Redesigning a minibinder for a DUF1344 protein

The target was a DUF1344 domain-containing protein from Verrucomicrobiae.

Target sequence: MKKTITILSALALSAGLSYAGCGKVDTTSGKITSYDAEKKIIVVEAEGGAKTTLTITPTSKYAGKDGKDVKIEDLQGKTVKVDSEHKKVTSVKEA

Starting binder: SEEVVKKAFYEKEDEIFEQLENGNTEEAERLLEELKRLLAAAGGILSPEDLEEFKWFIDVIPVRLRG

Backbone model:
């Protein structure tokens, strides 16, 4: 846990720069390791072990490998690409 | 303008996310109240879709604060 402070500092700098472009879509790639339907959270873990917490919304879209609509529950544990704006999910597509 | 209001709303949302990540639930609650005031003061110029999304966000944060 001693290195989490350094990671938070780096994220704060990046988040500040990305936020300045309101309406910008950020892409996060990784495995969905957690889904909480009540809190509306997914956690996406990149290959380096970095975890990104994103909020799902009523307008979020989810697609399988074939591009057909799926449920977020179908994507748990799968590798995905997540597009988000302001840390809120726009779409999730299984890779 | 609508874009200015939306940017202000997103900026507040990002602050709330930051406080939640840091475990500062008291500060997150204060920021949430500020967000509610912003929506009440300026929400009338937002599209119905944006208004629904921002109201939805305001409803989700208390759930996270409780759990």
């Amino acid at each position: 846990m001693k290195k989490t402070i350094t990671i938070l500092s780096a994220l704060a700098l990046s988040a500040g720069l990305s936020y300045a472009g309101c309406g910008k879509v950020d892409t996060t790639s990784g495995k969905i390791t957690s889904y909480d339907a009540e809190k509306k959270i997914i956690v996406v873990e990149a290959e380096g072990g970095a975890k990104t917490t994103l909020t799902i919304t009523p307008t979020s879209k989810y697609a399988g490998k074939d591009g057909k609509d799926v449920k977020i529950e179908d994507l748990q544990g799968k590798t995905v690409k997540v597009d988000s704006e302001h840390k809120k999910v726009t779409s999730v597509k299984e890779a | 303008s609508e874009e200015v209001v939306k940017k202000a709303f997103y900026e507040k949302e990002d602050e709330i996310f930051e406080q939640l990540e840091n475990g500062n639930t008291e500060e997150a609650e204060r920021l949430l109240e500020e967000l509610k005031r912003l929506l009440a003061a300026a929400g009338g110029i937002l599209s119905p879709e944006d208004l629904e999304e921002f109201k939805w966000f305001i409803d989700v944060i208390p759930v996270r604060l409780r759990g």

Every structure and outcome described here came from a model's prediction, and none from an experiment.

The first mutant was K6R, in the binder's first helix, where the lysine had no lasting contact with the target. It scored level with the starting design, which remained the parent sequence. The model could not place the mutant with confidence, so any contacts of the arginine were unknown. Keeping the same charge at an unengaged position probably changed little.

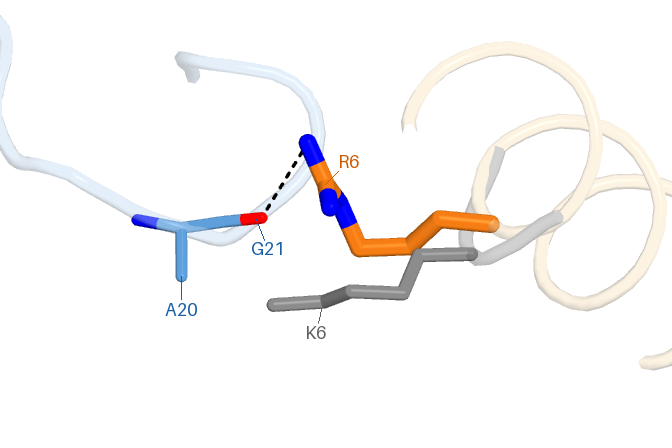
K6R near target A20 and G21, with the old side chain in gray, the new one in orange and target residues in blue. Only one of the repeated predictions is pictured each time, with dashes for its possible hydrogen bonds; the text goes by what most predictions agree on, which may be fewer bonds.

F17V+E21K+F57S+V63L changed the first and third helices. Binder F17 had rested against target T55, K87 and K88, and V63 against target E38 and K39, while E21 and F57 only grazed target K87 and K88, respectively. The mutant scored about even with the parent sequence and was set aside. The binder shifted: V17 and K21 made no regular contact, and L63 just brushed target E38, K39 and K40. Meanwhile, S57 hydrogen-bonded to target K88, and binder W56 to the backbone of target I56. Gains and losses may have cancelled.

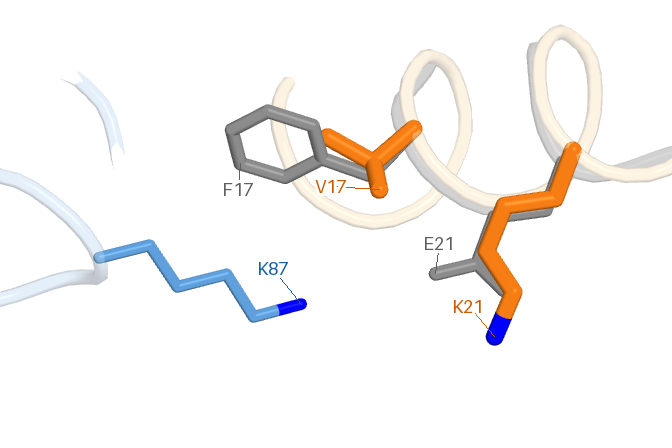
F17V and E21K near target K87, with the old binder overlaid on the new pose.

In K7R+D14N+F54Y+V63A, the residue with the most substantial contact was binder V63, against target E38 and K39. K7 skimmed target Y19, D14 skimmed Y19 and H86, and F54 skimmed K88. This combination scored below the parent sequence. No reliable pose emerged. Alanine may have been too short to cover what valine had, although the other substitutions could equally have been responsible.

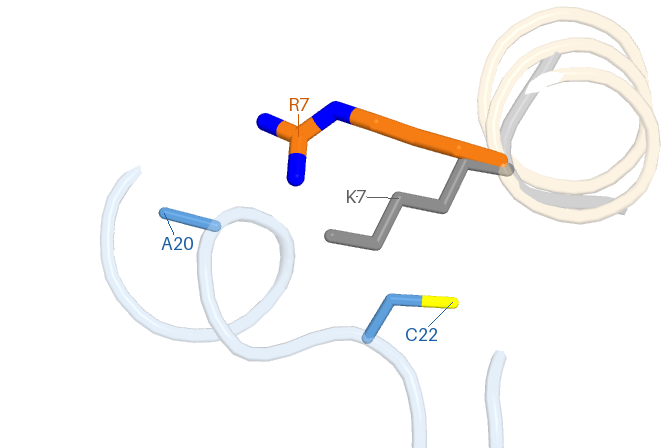
K7R near target A20 and C22, overlaid on the parent's pose.

K7L+F17T+W56S+R64E altered K7 and F17 along with two large residues in the third helix. Binder W56 had lain across target K40, T55, I56, T57 and P58. Binder R64 had hydrogen-bonded to target T55 and the backbone of K39 and K40, while leaning on K39, I41 and T55. The result fell below the parent sequence, with no dependable placement. Serine offers little of tryptophan's surface, and glutamate cannot donate arginine's hydrogen bonds, so either loss could have mattered.

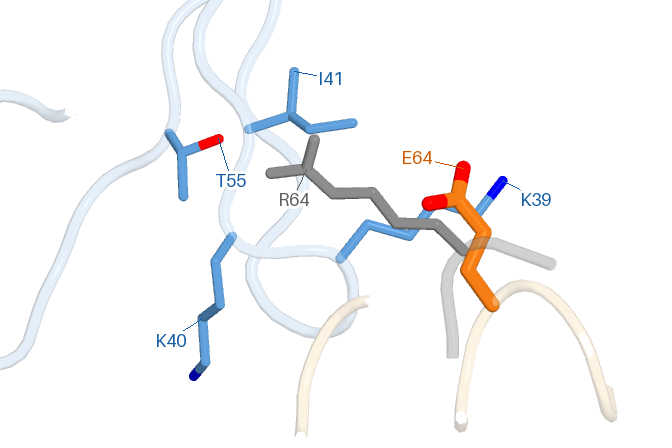
R64E near target K39, K40, I41 and T55, overlaid on the parent's pose.

Next came K6R+E52A+W56Y+G67D. Binder K6 and E52 had no stable contacts, W56 covered target K40 and T55 through P58, and the terminal G67 hydrogen-bonded through its backbone to target K39. This mutant scored above the parent sequence and took its place. Y56 hydrogen-bonded to the backbone of target I56 and sat against T57 and P58, while D67 formed a salt bridge with target K39. R6 and A52 stayed unengaged. A ring with a hydroxyl plausibly suited the exposed backbone, as an acid suited the lysine, but neither substitution was isolated.

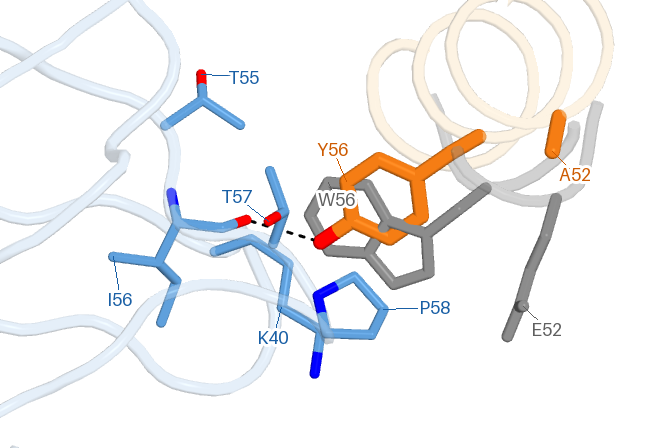
W56Y and E52A, shown with target K40, T55, I56, T57 and P58.

R6M+Y10S+V63Y+R64E was made on this new parent. Binder R6 had no regular partner, Y10 lay against target H86, V63 against target E38 and K39, and R64 still held its hydrogen bonds. It scored far below the parent sequence, and its position on the target was uncertain. Losing arginine's donors was again a possible cause, as were removing the ring at 10 and crowding position 63.

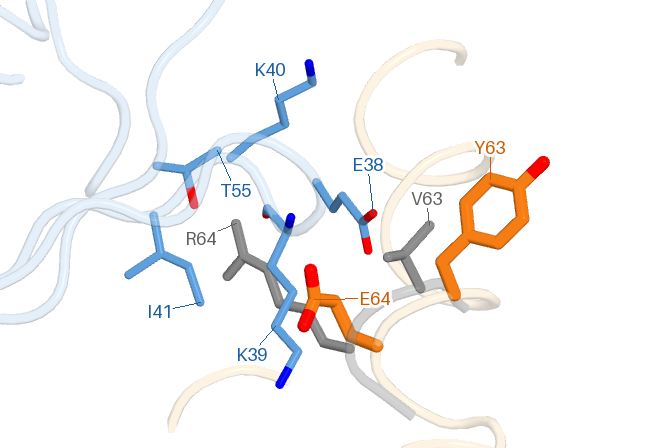
R64E and V63Y near target E38, K39, K40, I41 and T55, overlaid on the parent's pose.

K7Q+Y10H+E53D+F57Y involved both sides of the target's H86–K88 stretch. Binder Y10 touched target H86, E53 formed a salt bridge with target K88, and F57 rested on that same lysine, while K7 was free. The mutant came in below the parent sequence and could not be placed reliably. Aspartate keeps glutamate's charge but is shorter, so it may have reached K88 less easily. The ring changes could also have contributed.

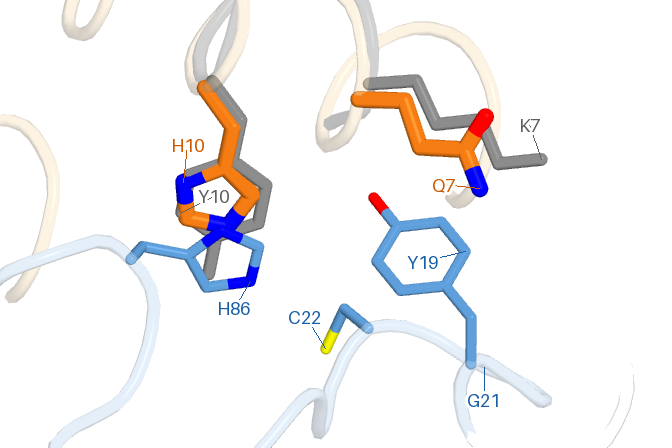
Y10H and K7Q near target Y19, G21, C22 and H86, overlaid on the parent's pose.

F57M changed only the third-helix phenylalanine that rested on target K88. It scored above the parent sequence and was carried forward. The binder settled into a shifted pose, with M57 touching target T55 as well as K88. Methionine is hydrophobic but flexible, and it probably fitted between the threonine and the lysine's hydrocarbon stem better than a rigid ring did.

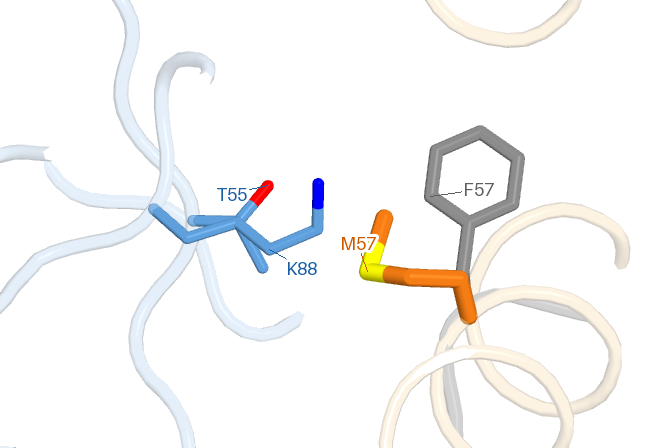
F57M beside target T55 and K88, with the old binder overlaid on the new pose.

In R6Q+Y10I+Y56R+R64H, binder R6 had been unengaged and Y10 had touched target H86. Y56 had its backbone bond to target I56 and contacts from I56 to P58, and R64 its bonds to target K39, K40 and T55. The score landed far below the parent sequence's, without a trustworthy pose. Arginine at 56 would bring positive charge near target lysines, and histidine at 64 would lack arginine's reach, though their effects could not be separated.

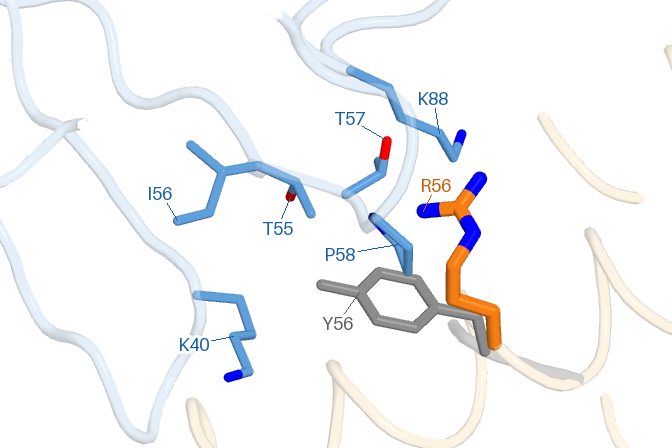
Y56R near target K40, T55, I56, T57, P58 and K88, overlaid on the parent's pose.

K12I+I61F replaced residues in the binder's first and third helices, neither in steady contact with the target. The pair scored above the parent sequence, and both were kept. The pose moved, yet neither new side chain engaged the target, so their contacts did not explain the gain. Altered packing among the binder's own helices was one possibility.

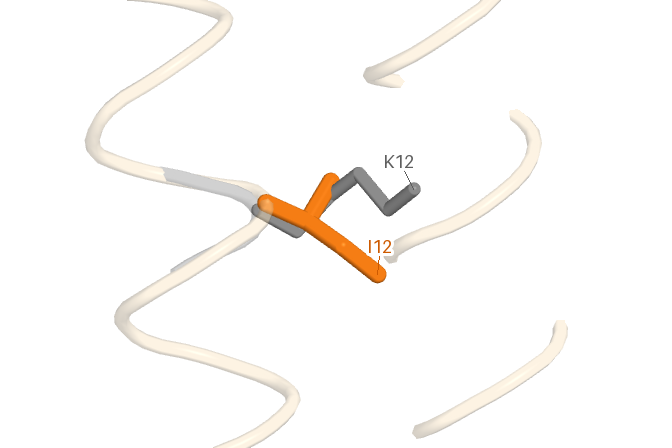
K12I, with the old binder overlaid on the new pose and no target residue close enough to draw.

Y56H exchanged the binder ring that hydrogen-bonded to the backbone of target I56 and lay against I56, T57 and P58. On its own, it scored far below the parent sequence. The model no longer found a convincing placement. Histidine is smaller and more polar than tyrosine, and likely could not both cover this patch and reach the backbone.

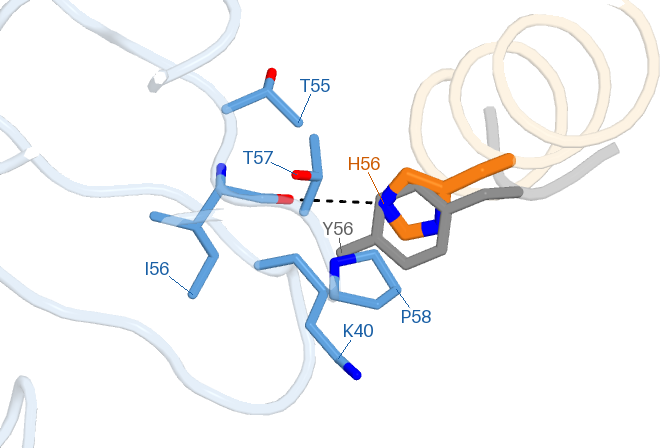
Y56H, shown with target K40, T55, I56, T57 and P58.

Of the binder residues changed in E3M+E11R+D59S+D67N, only D67 had a steady contact, lying against target K39 in a salt bridge. The mutant scored above the parent sequence and replaced it. N67 merely brushed K39, and M3, R11 and S59 had no regular partners. The salt bridge was evidently dispensable in this setting. Every substitution removed an acid, so overall charge may have played a part, but the contacts offered no explanation.

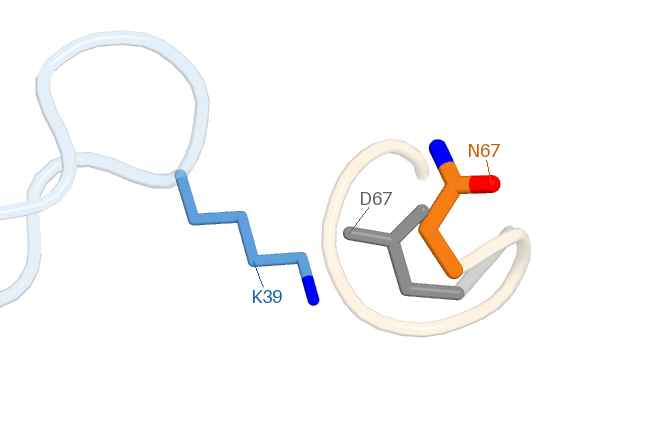
D67N near target K39, with the old binder overlaid on the new pose.

E21D+E53L+Y56S+R64F changed the unengaged binder E21, the E53 salt bridge to target K88, and the hydrogen-bonding Y56 and R64. It scored far below the parent sequence, with no well-defined pose. Leucine cannot form a salt bridge, serine is much shorter than tyrosine, and a phenylalanine side chain cannot donate a hydrogen bond, so several attachments probably went at once.

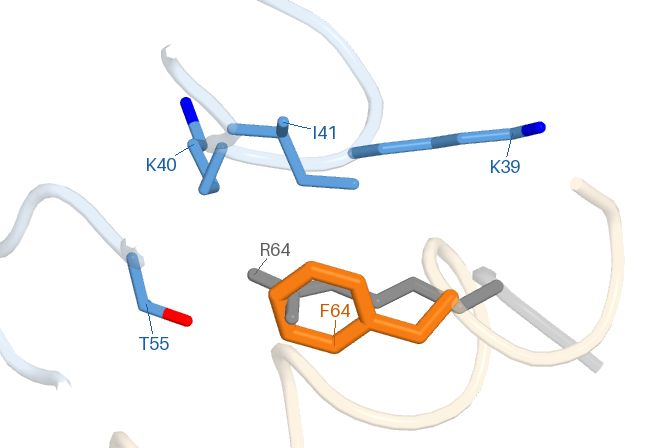
R64F near target K39, K40, I41 and T55, overlaid on the parent's pose.

Y56W+M57F+L65I+N67G restored the starting residues at binder positions 56, 57 and 67. Y56 had been bonded to target I56, M57 had touched target T55 and K88, N67 had grazed target K39, and L65 had no steady contact. This one also finished far below the parent sequence and lacked a reliable placement. That agreed with the earlier gain from methionine at 57, although the other substitutions may have shared the blame.

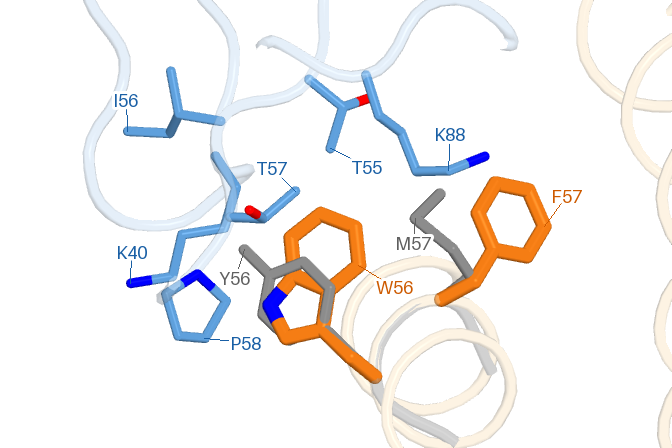
Y56W and M57F near target K40, T55, I56, T57, P58 and K88, overlaid on the parent's pose.

K55R changed a lysine in the binder's third helix that had no lasting contact with the target. It scored on a par with the parent sequence and was not kept. Arginine found no partner either, as might be expected of a like-for-like exchange outside the interface.

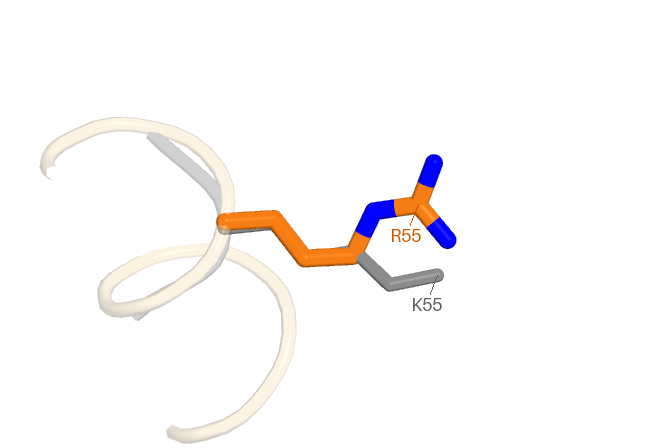
K55R, with no target residue close enough to draw.

G43A added a methyl group in the binder's second helix, at a glycine with no regular target contact. It scored far below the parent sequence. A43 did not engage the target, but the pose shifted: binder V4 met target S14, and binder E53 no longer nestled against target K88. Glycine permits tight packing and backbone angles that alanine does not, so the substitution may have disturbed the binder's own shape.

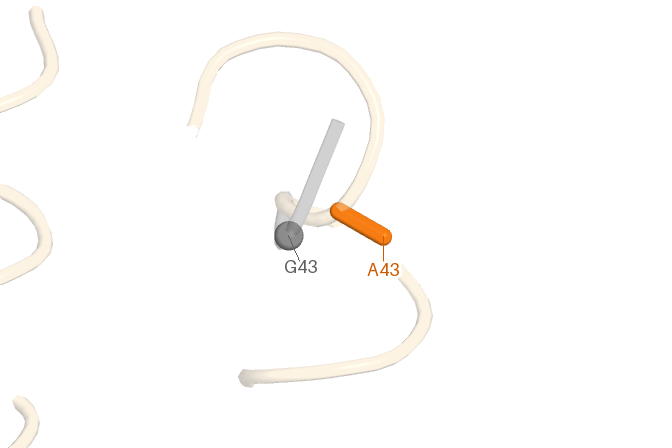
G43A, with the old binder overlaid on the new pose and no target residue close enough to draw.

R64D replaced the binder arginine that hydrogen-bonded to target T55 and the backbone of K39 and K40, and lay along K39, I41 and T55. The mutant scored far below the parent sequence, and its placement was uncertain. Despite the nearby target lysines, an acid did not help. This site probably called for a long hydrogen-bond donor, which would also fit the lower scores of the mutants carrying glutamate, histidine or phenylalanine here.

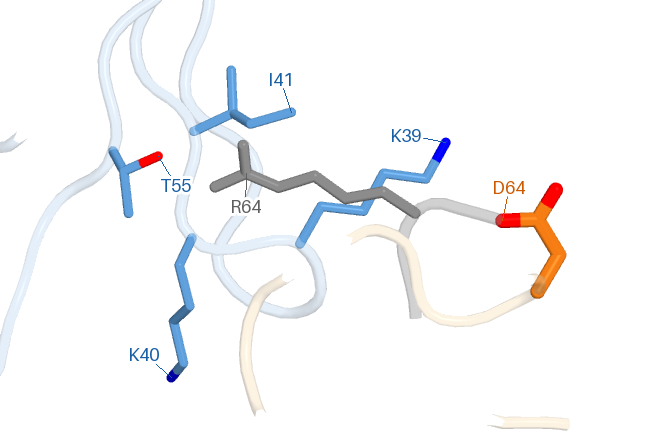
R64D near target K39, K40, I41 and T55, overlaid on the parent's pose.

The best design overall carried E3M+K6R+E11R+K12I+E52A+W56Y+F57M+D59S+I61F+G67N. It scored far above the starting binder, and its interface was predicted with confidence.

Final binder: SEMVVRKAFYRIEDEIFEQLENGNTEEAERLLEELKRLLAAAGGILSPEDLAEFKYMISVFPVRLRN

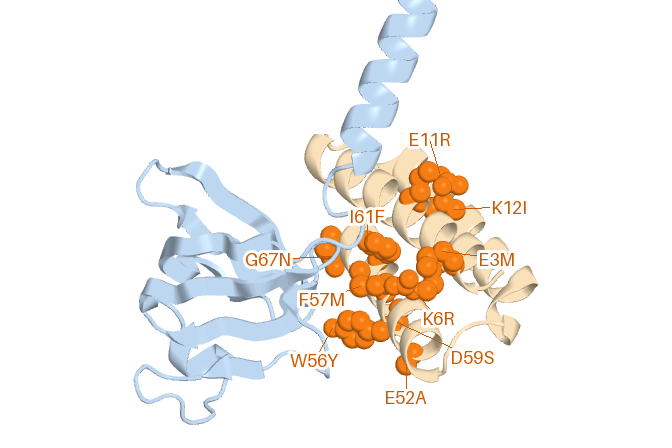
The final complex, with the target in pale blue, the binder in pale orange and side chains that differ from the start as orange spheres.

For this target, the predictions favored an interface carried mainly by the binder's third helix. Single substitutions supported arginine at 64, donating hydrogen bonds to target T55 and the K39–K40 backbone; tyrosine at 56, bonding to the backbone of target I56 and covering T57 and P58; and flexible, hydrophobic methionine at 57, against target T55 and K88.

The remaining contacts were less directly tested. Binder glutamates at 13 and 53 paired with target K88, valines at 60 and 63 covered the target's E38–K40 stretch, and aromatic rings at 10 and 17 met target H86 and K87. The predictions did not require an acid at 67. They argued against an acid at 64, histidine at 56 and alanine in place of binder G43, whose glycine mattered even without a steady contact with the target.